The target is a sugar fermentation stimulation protein homolog from Gammaproteobacteria.

Target sequence: MFKPAVLLRRYKRFLADIRLADGREITVHCPNTGSMRNCVVAGSPCWYSDSESKTRKYPQTLELVTTPGGHLAGINTARANELVRQALVDGVITELTGYGSCLREQVYGCERSRIDFLLRDHAQDGRDCYVEVKSVTLMEAEGEGYFPDAVSERGSKHLRELMGAVAQGQRAVLLFCVQHTGIRRVSPADHIDATYGKTLREAQAAGVEVMAYGAVIDPERSLLVLRQPVPVVV

Starting minibinder: SAMKRLRERIKEIREKIDEMSGEELRKAKGKLHEAMFEFFEAYNNGYQEEDPPSPEEFEELMDEADELYEEIERRL

The two are predicted to dock like this:
């Protein structure tokens, strides 16, 4: 359930102050592992959720913001895997349909990473499919989305492990989860992490499939779901 | 602990920051951000590690980390 508020400020990377409809100002958790560049507009509409946990110091979580261009963005990067899981179940991601099973967080590769999704038992493809998910919220020019929004050693490592899966005869996919209604295409952010961009191009050349899906966001209906393919320009 | 790892990351960066290239600075920024996130998550979820920080210690370390993050950004 997304509850409306007004965004006042983001600070210390993981905190935001918001104003509730009744006038109270509270501090909420901002669960974004990136920089949130171009996502914070003081005084703009935002939406938060309540945590079920009794032990959290910040039991409310910032979920949706309004960007400078008037677009909606889901800033909770921890939601990306659940959005993708639901999209896989619903058959939204047409490139990844036809599998009989979907396993999560399976250990794989020489460095024993955890893959976000492992798809198996496709009737027409004998390969297992390894799916790594990355959240995309950075838009630097209208329509132009980028990943990553900060240097990511883990991101480059994951790409190398996906290439390893391909080298072993399996299918490997990097899936960008685009939680931003203004992003119409995704590119690697070479100006932020040149190593990641180079590694992504190597992975694609080696046979790693790269795709993106964008969200439909309707805060009044508490709707945040993946629906539309988004082009990736590597 | 997440607290110790963040302190170690801050120290490592400060010792080398004046000699870092743009690429090294971007990498250091990413590693600092990850360590900050791990420390914040540990604190937010009740901090299950040995020697939990007081609220004051948490705020002070996060402020120190944030100041270093901003310094890295100014150099880029």

All structures and effects described here are predictions, with no binding measurements behind them.

The first variant, Glu23→Trp/Lys29→Gln/Asn44→Lys/Met62→Tyr, is predicted to diminish binding relative to the starting baseline. No reliable complex emerges, so only the old contacts are known. The binder's Asn44, in helix 2, hydrogen-bonds to the backbone of target Lys57 and Tyr58, and its Met62 rests against target Phe14. Disturbing either could be costly, but the four edits cannot be separated.

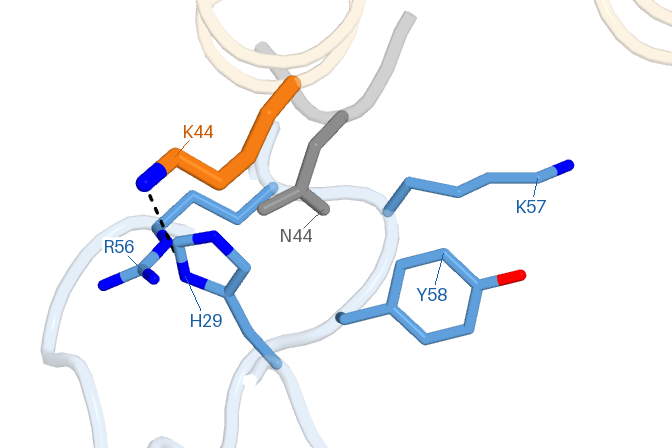
Asn44→Lys near target His29, Arg56, Lys57 and Tyr58, with the old side chain gray, the new one orange and the target blue. Throughout, dashed lines are the polar contacts of just the one model drawn; some don't hold up in repeat predictions, and the text doesn't count them.

Asn44→Tyr/Asn45→Tyr is also predicted to diminish binding, again without a dependable model of the complex. Binder Asn45 only grazes target Thr55 and Arg56, so it has little to lose, whereas a bulky ring replacing Asn44 may not fit against the target's loop backbone.

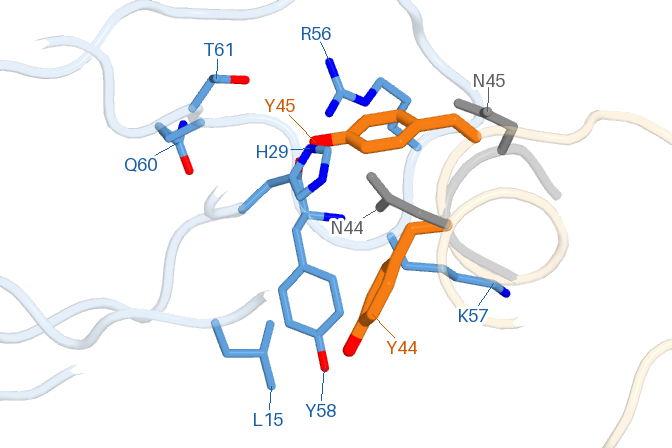
Asn44→Tyr/Asn45→Tyr superposed on the baseline's pose, near target His29, Arg56, Lys57 and Tyr58.

With Asp63→Gln, predicted binding is essentially unchanged, and the baseline stays. This helix 3 residue trades a salt bridge with target Lys12 for simple contact, suggesting that the charge pair contributes little.

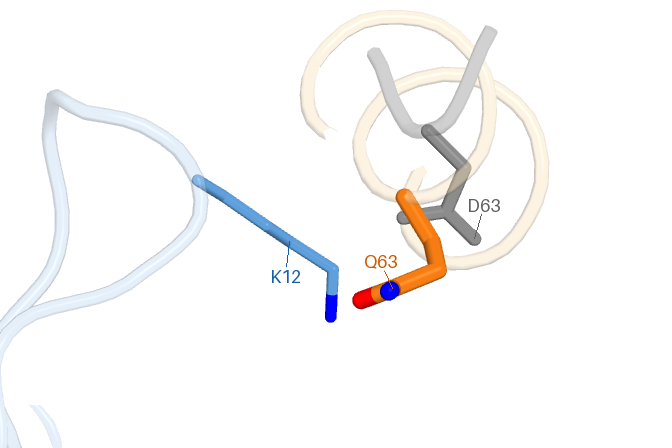
Asp63→Gln beside target Lys12.

His33→Asn is predicted to boost binding and becomes the baseline. The histidine, in helix 2, lies against target Arg13, Phe14, Thr33 and Gly34 and hydrogen-bonds to the Thr33 backbone. The smaller amide keeps that bond and adds one to Arg13, so well-placed polar groups seem to matter more here than bulk. An unfavorable approach of binder Lys29 to target Arg37 also disappears, as does the contact of binder Met36 with target Phe14.

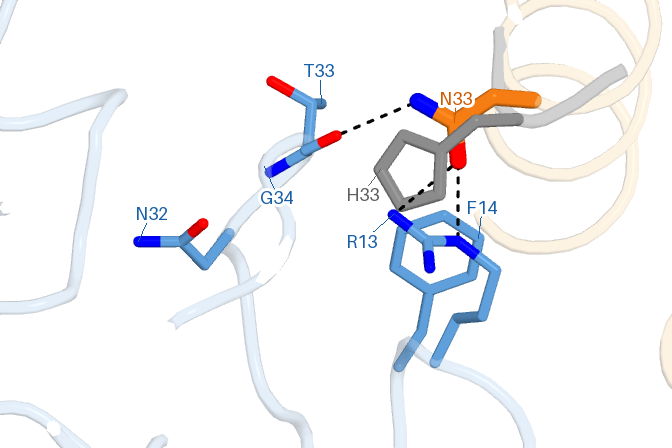
His33→Asn among target Arg13, Phe14, Thr33 and Gly34.

A sharp drop in binding is predicted for Glu34→Gln/Tyr43→Leu. Binder Glu34 lies against target Arg154 and binder Tyr43 against target Lys57, while their replacements scarcely reach these partners. Removing the charge opposite the arginine and the broad ring beside the lysine may both contribute.

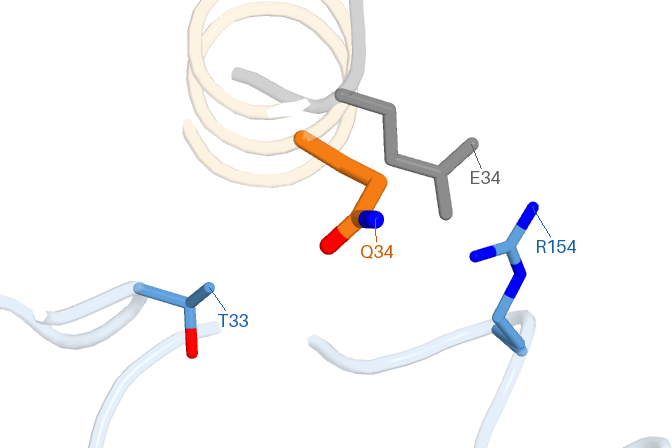
Glu34→Gln with target Thr33 and Arg154.

Asn45→Tyr/Asp63→Gln is predicted to boost binding, and both edits are carried forward. Binder Tyr45 settles against target Arg56, which the asparagine only brushed, and Gln63 again touches target Lys12. The gain comes despite the loss of a salt bridge from binder Lys31 to target Glu153 and a hydrogen bond from binder Glu41 to target His29. Since Asp63→Gln alone made no difference earlier, the likelier source is the tyrosine, whose ring suits an arginine's flat, charged end.

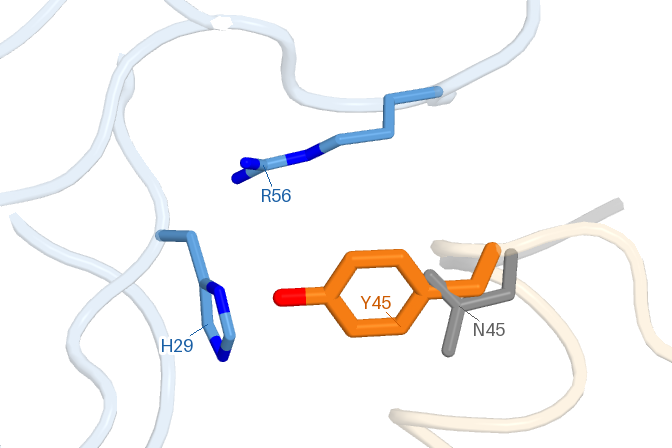
Asn45→Tyr near target His29 and Arg56.

Asn33→Met/Glu34→Lys/Met36→Ile/Tyr69→Gly is expected to diminish binding greatly, and yields no trustworthy complex. In the baseline, binder Asn33, Met36 and Tyr69 all engage target Arg13. The variant removes the side chains that hydrogen-bond to it and puts a positive charge near target Arg154, either of which could be harmful.

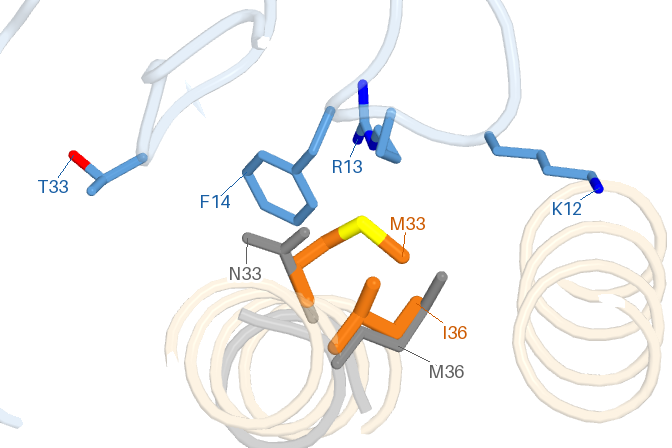
Asn33→Met and Met36→Ile near target Lys12, Arg13, Phe14 and Thr33.

For Lys27→Asn/Phe40→Leu/Tyr45→Pro/Phe58→Tyr, the prediction is likewise greatly diminished binding, with the binder's placement unresolved. Binder Phe40 normally nestles among target Phe14, Leu15, His29 and Tyr58, a site that leucine would fill less fully. Proline removes the ring beside target Arg56 and may distort helix 2. The other edits alter contacts with target Glu153 and Tyr58, so no single cause stands out.

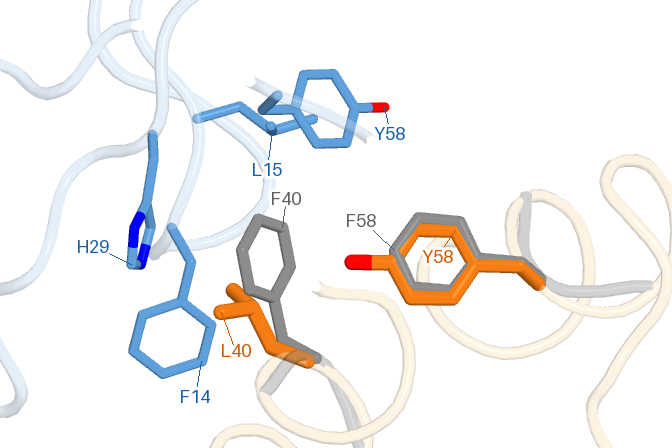
Phe40→Leu and Phe58→Tyr superposed on the baseline's pose, near target Phe14, Leu15, His29 and Tyr58.

Phe37→His is predicted to diminish binding. The phenylalanine, in helix 2, covers target Phe14 and Thr33, whereas the histidine hydrogen-bonds to target Thr77 in a repositioned complex. Binder Asn33 loses its bonds to target Arg13 and the Thr33 backbone, and new contacts elsewhere apparently fail to compensate.

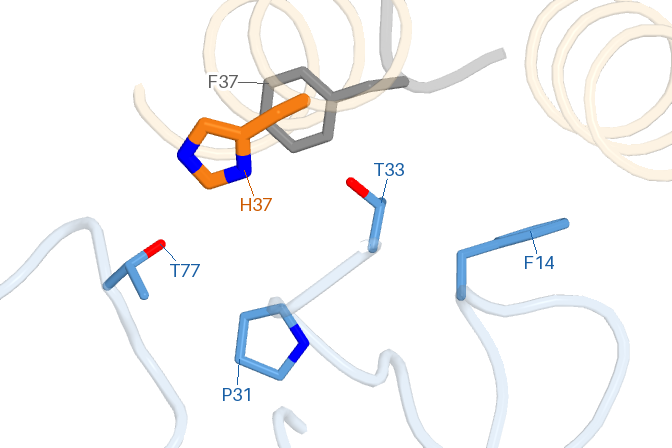
Phe37→His with target Phe14, Pro31, Thr33 and Thr77.

Glu23→Leu/Phe37→His is predicted to boost binding, and the pair enters the baseline. This time binder His37 stays against target Phe14 and Thr33, while binder Lys27 gains a salt bridge to target Glu153 and binder Met62 reaches target Lys12. Only the leucine distinguishes this variant from the preceding one, yet neither residue at binder position 23 makes a lasting target contact. The contacts do not explain its effect.

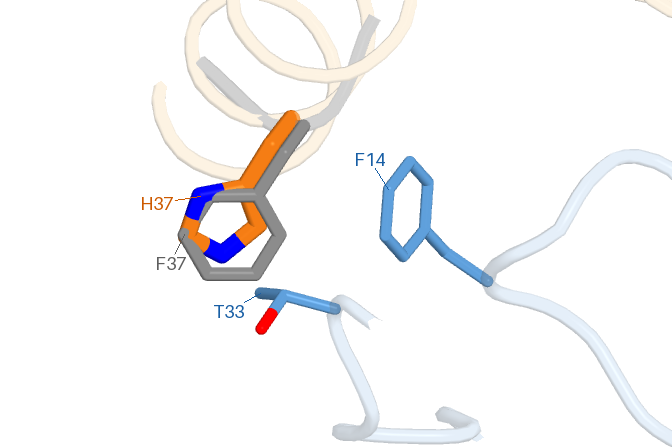
Phe37→His beside target Phe14 and Thr33.

Met36→Leu/Asn44→Ser/Gln63→Glu/Asp66→Glu is predicted to diminish binding markedly. Binder Glu63 and Glu66 form salt bridges with target Lys12 and Arg13, respectively, but Leu36 hardly reaches that arginine. Binder Ser44 touches target Arg56 and lacks the asparagine's bonds to the backbone of Lys57 and Tyr58. The binder moves, and the added charge pairs do not appear to replace the lost fit.

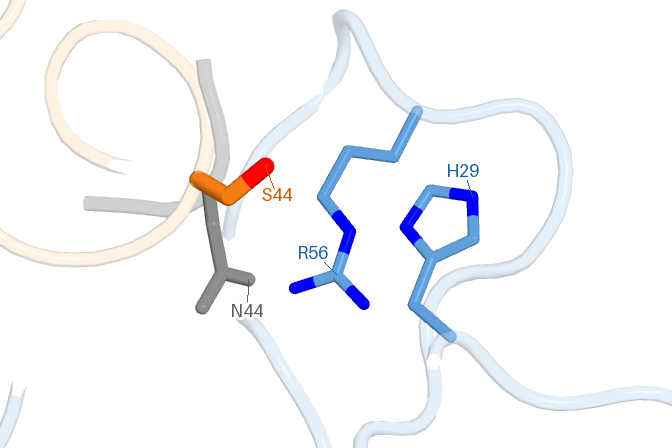
Asn44→Ser near target His29 and Arg56, with the old binder superposed on the new pose.

The models predict that Arg26→Phe/Gln63→Trp strongly diminishes binding. Binder Phe26 keeps the arginine's contact with target Val151, and Trp63 reaches target Phe14 as well as Lys12. However, the binder is displaced, parting its His37 from target Phe14 and its Asn33 from the target Thr33 backbone. The larger rings may favor an arrangement that fits the center less well.

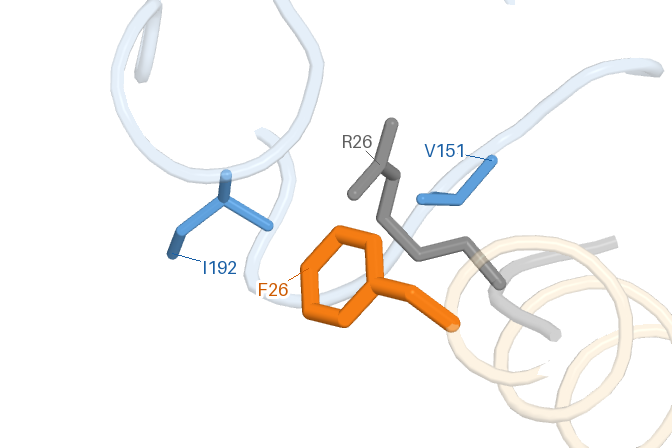
Arg26→Phe near target Val151 and Ile192.

Arg26→Met/Lys27→Thr/Met36→Ile/Phe40→Leu is also predicted to diminish binding substantially. The first two edits give up contacts with target Val151 and Glu153, and binder Ile36 no longer meets target Arg13. Binder Leu40 retains target Phe14 and His29 but misses Leu15 and Tyr58, consistent with an underfilled site. These losses come together with a change in the binder's position, so their shares are unknown.

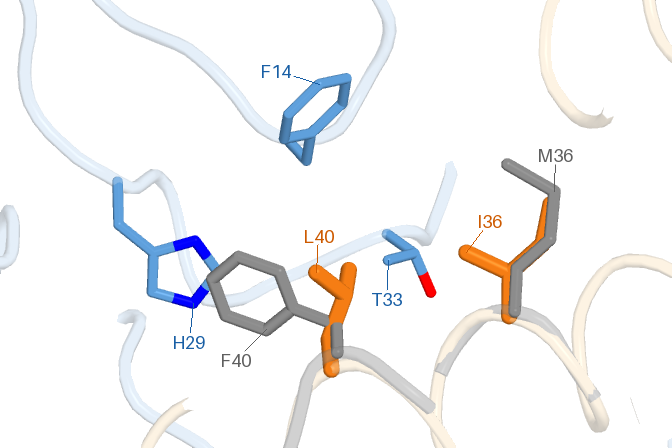
Phe40→Leu and Met36→Ile near target Phe14, His29 and Thr33, with the old binder superposed on the new pose.

On its own, Phe40→Tyr is predicted to diminish binding sharply. The tyrosine hydrogen-bonds to target His29 and touches Phe14 and Pro31, but leaves Leu15 and Tyr58. As the complex rearranges, binder Asn33 and His37 again lose their respective holds on the target's Thr33 backbone and Phe14. The site seems unable to take an extra hydroxyl without unseating the ring.

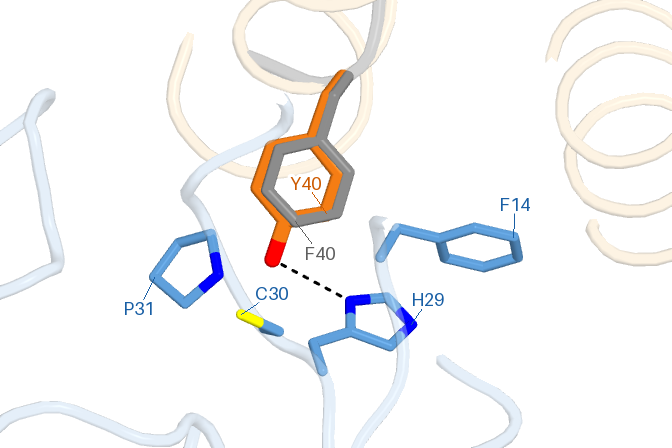
Phe40→Tyr near target Phe14, His29 and Pro31, with the old binder superposed on the new pose.

A boost in binding is predicted for Lys4→Arg/Arg26→Asp/Gly30→Ala/Glu59→Asp, which becomes the baseline. Binder position 4, in helix 1, stays clear of the target, while Asp26 touches and Ala30 skims target Val151, much as their predecessors do. Binder Asp59 actually gives up a salt bridge to target Lys12 and a hydrogen bond to target Tyr58. These contacts do not account for the gain, though alanine may steady helix 2 better than glycine.

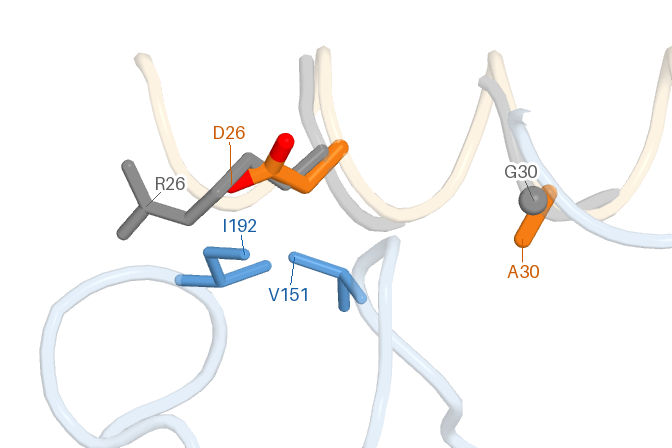
Arg26→Asp and Gly30→Ala near target Val151 and Ile192.

Tyr45→Arg is predicted to diminish binding severely. The tyrosine leans on target Arg56, but the arginine finds no stable partner, plausibly because the like charges repel. The binder also moves, separating its Glu34 from target Arg154 and its His37 from target Thr33. This single edit supports the value of the aromatic ring here.

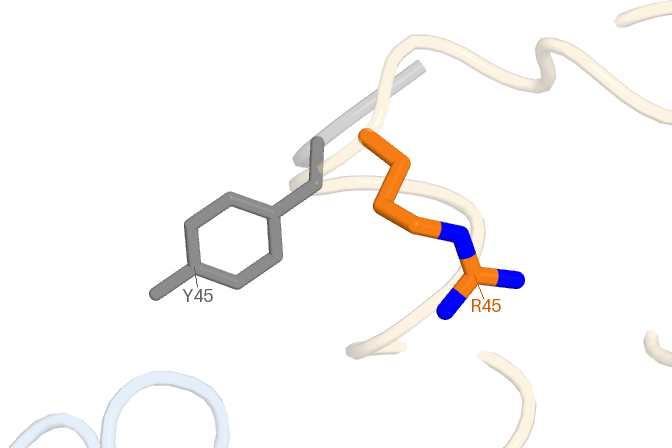
Tyr45→Arg, with the old binder superposed on the new pose and no target residue close enough to be drawn.

Asp26→Ser/Phe58→Tyr is predicted to diminish binding heavily, leaving no credible complex. In the baseline, binder Asp26 contacts target Val151, and binder Phe58, in helix 3, lies against the target's Tyr58. An added hydroxyl may disturb that aromatic pairing, but it is never tested alone.

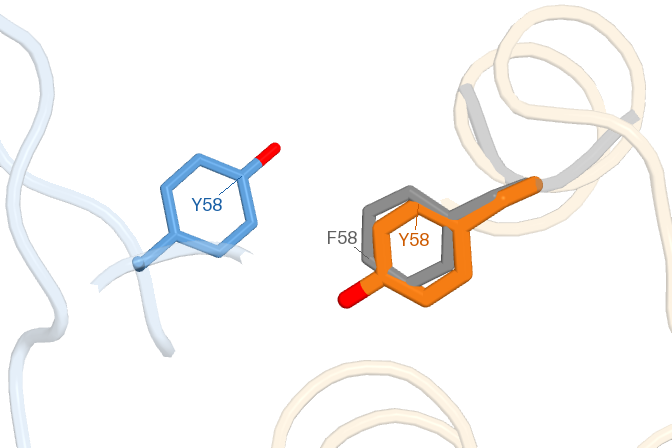
Phe58→Tyr superposed on the baseline's pose, beside target Tyr58.

The best design overall therefore carries Lys4→Arg/Glu23→Leu/Arg26→Asp/Gly30→Ala/His33→Asn/Phe37→His/Asn45→Tyr/Glu59→Asp/Asp63→Gln. It is predicted to bind far better than the starting design, with a confidently modelled interface.

Final sequence: SAMRRLRERIKEIREKIDEMSGLELDKAKAKLNEAMHEFFEAYNYGYQEEDPPSPEEFDELMQEADELYEEIERRL

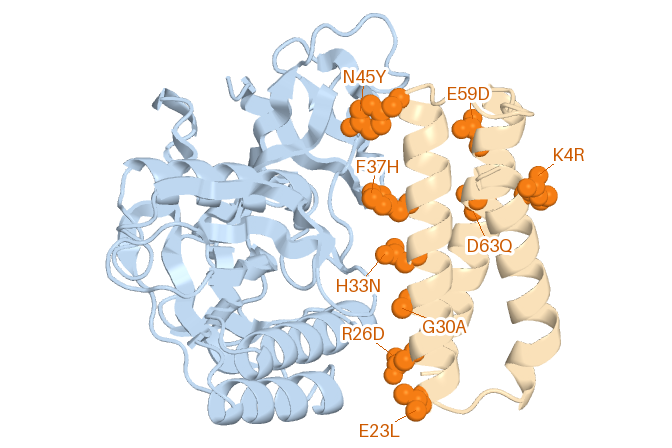
The final complex, with the target pale blue, the binder pale orange and side chains that differ from the start as orange spheres.

The predictions favor a binder whose helix 2 fits closely against the target's loops and neighboring strands. The clearest preferences, each supported by a single edit, are phenylalanine at binder position 40 among target Phe14, Leu15, His29 and Tyr58; a small amide at 33, bonding to target Arg13 and the Thr33 backbone; and tyrosine at 45 against target Arg56. Binder position 37 accepts a ring over target Phe14 and Thr33, with histidine favored only alongside Leu23.

Evidence from combined edits also favors keeping binder Asn44 against the target's Lys57 and Tyr58 backbone, Glu34 opposite target Arg154, and Met36 and Tyr69 around target Arg13. The same holds for binder Tyr43, Phe58 and Lys27, beside target Lys57, Tyr58 and Glu153, respectively. Salt bridges to target Lys12 appear dispensable. The models disfavor a hydroxyl on the ring at binder position 40, a positive charge at 45, and new contacts gained at the cost of moving helix 2 from its seat.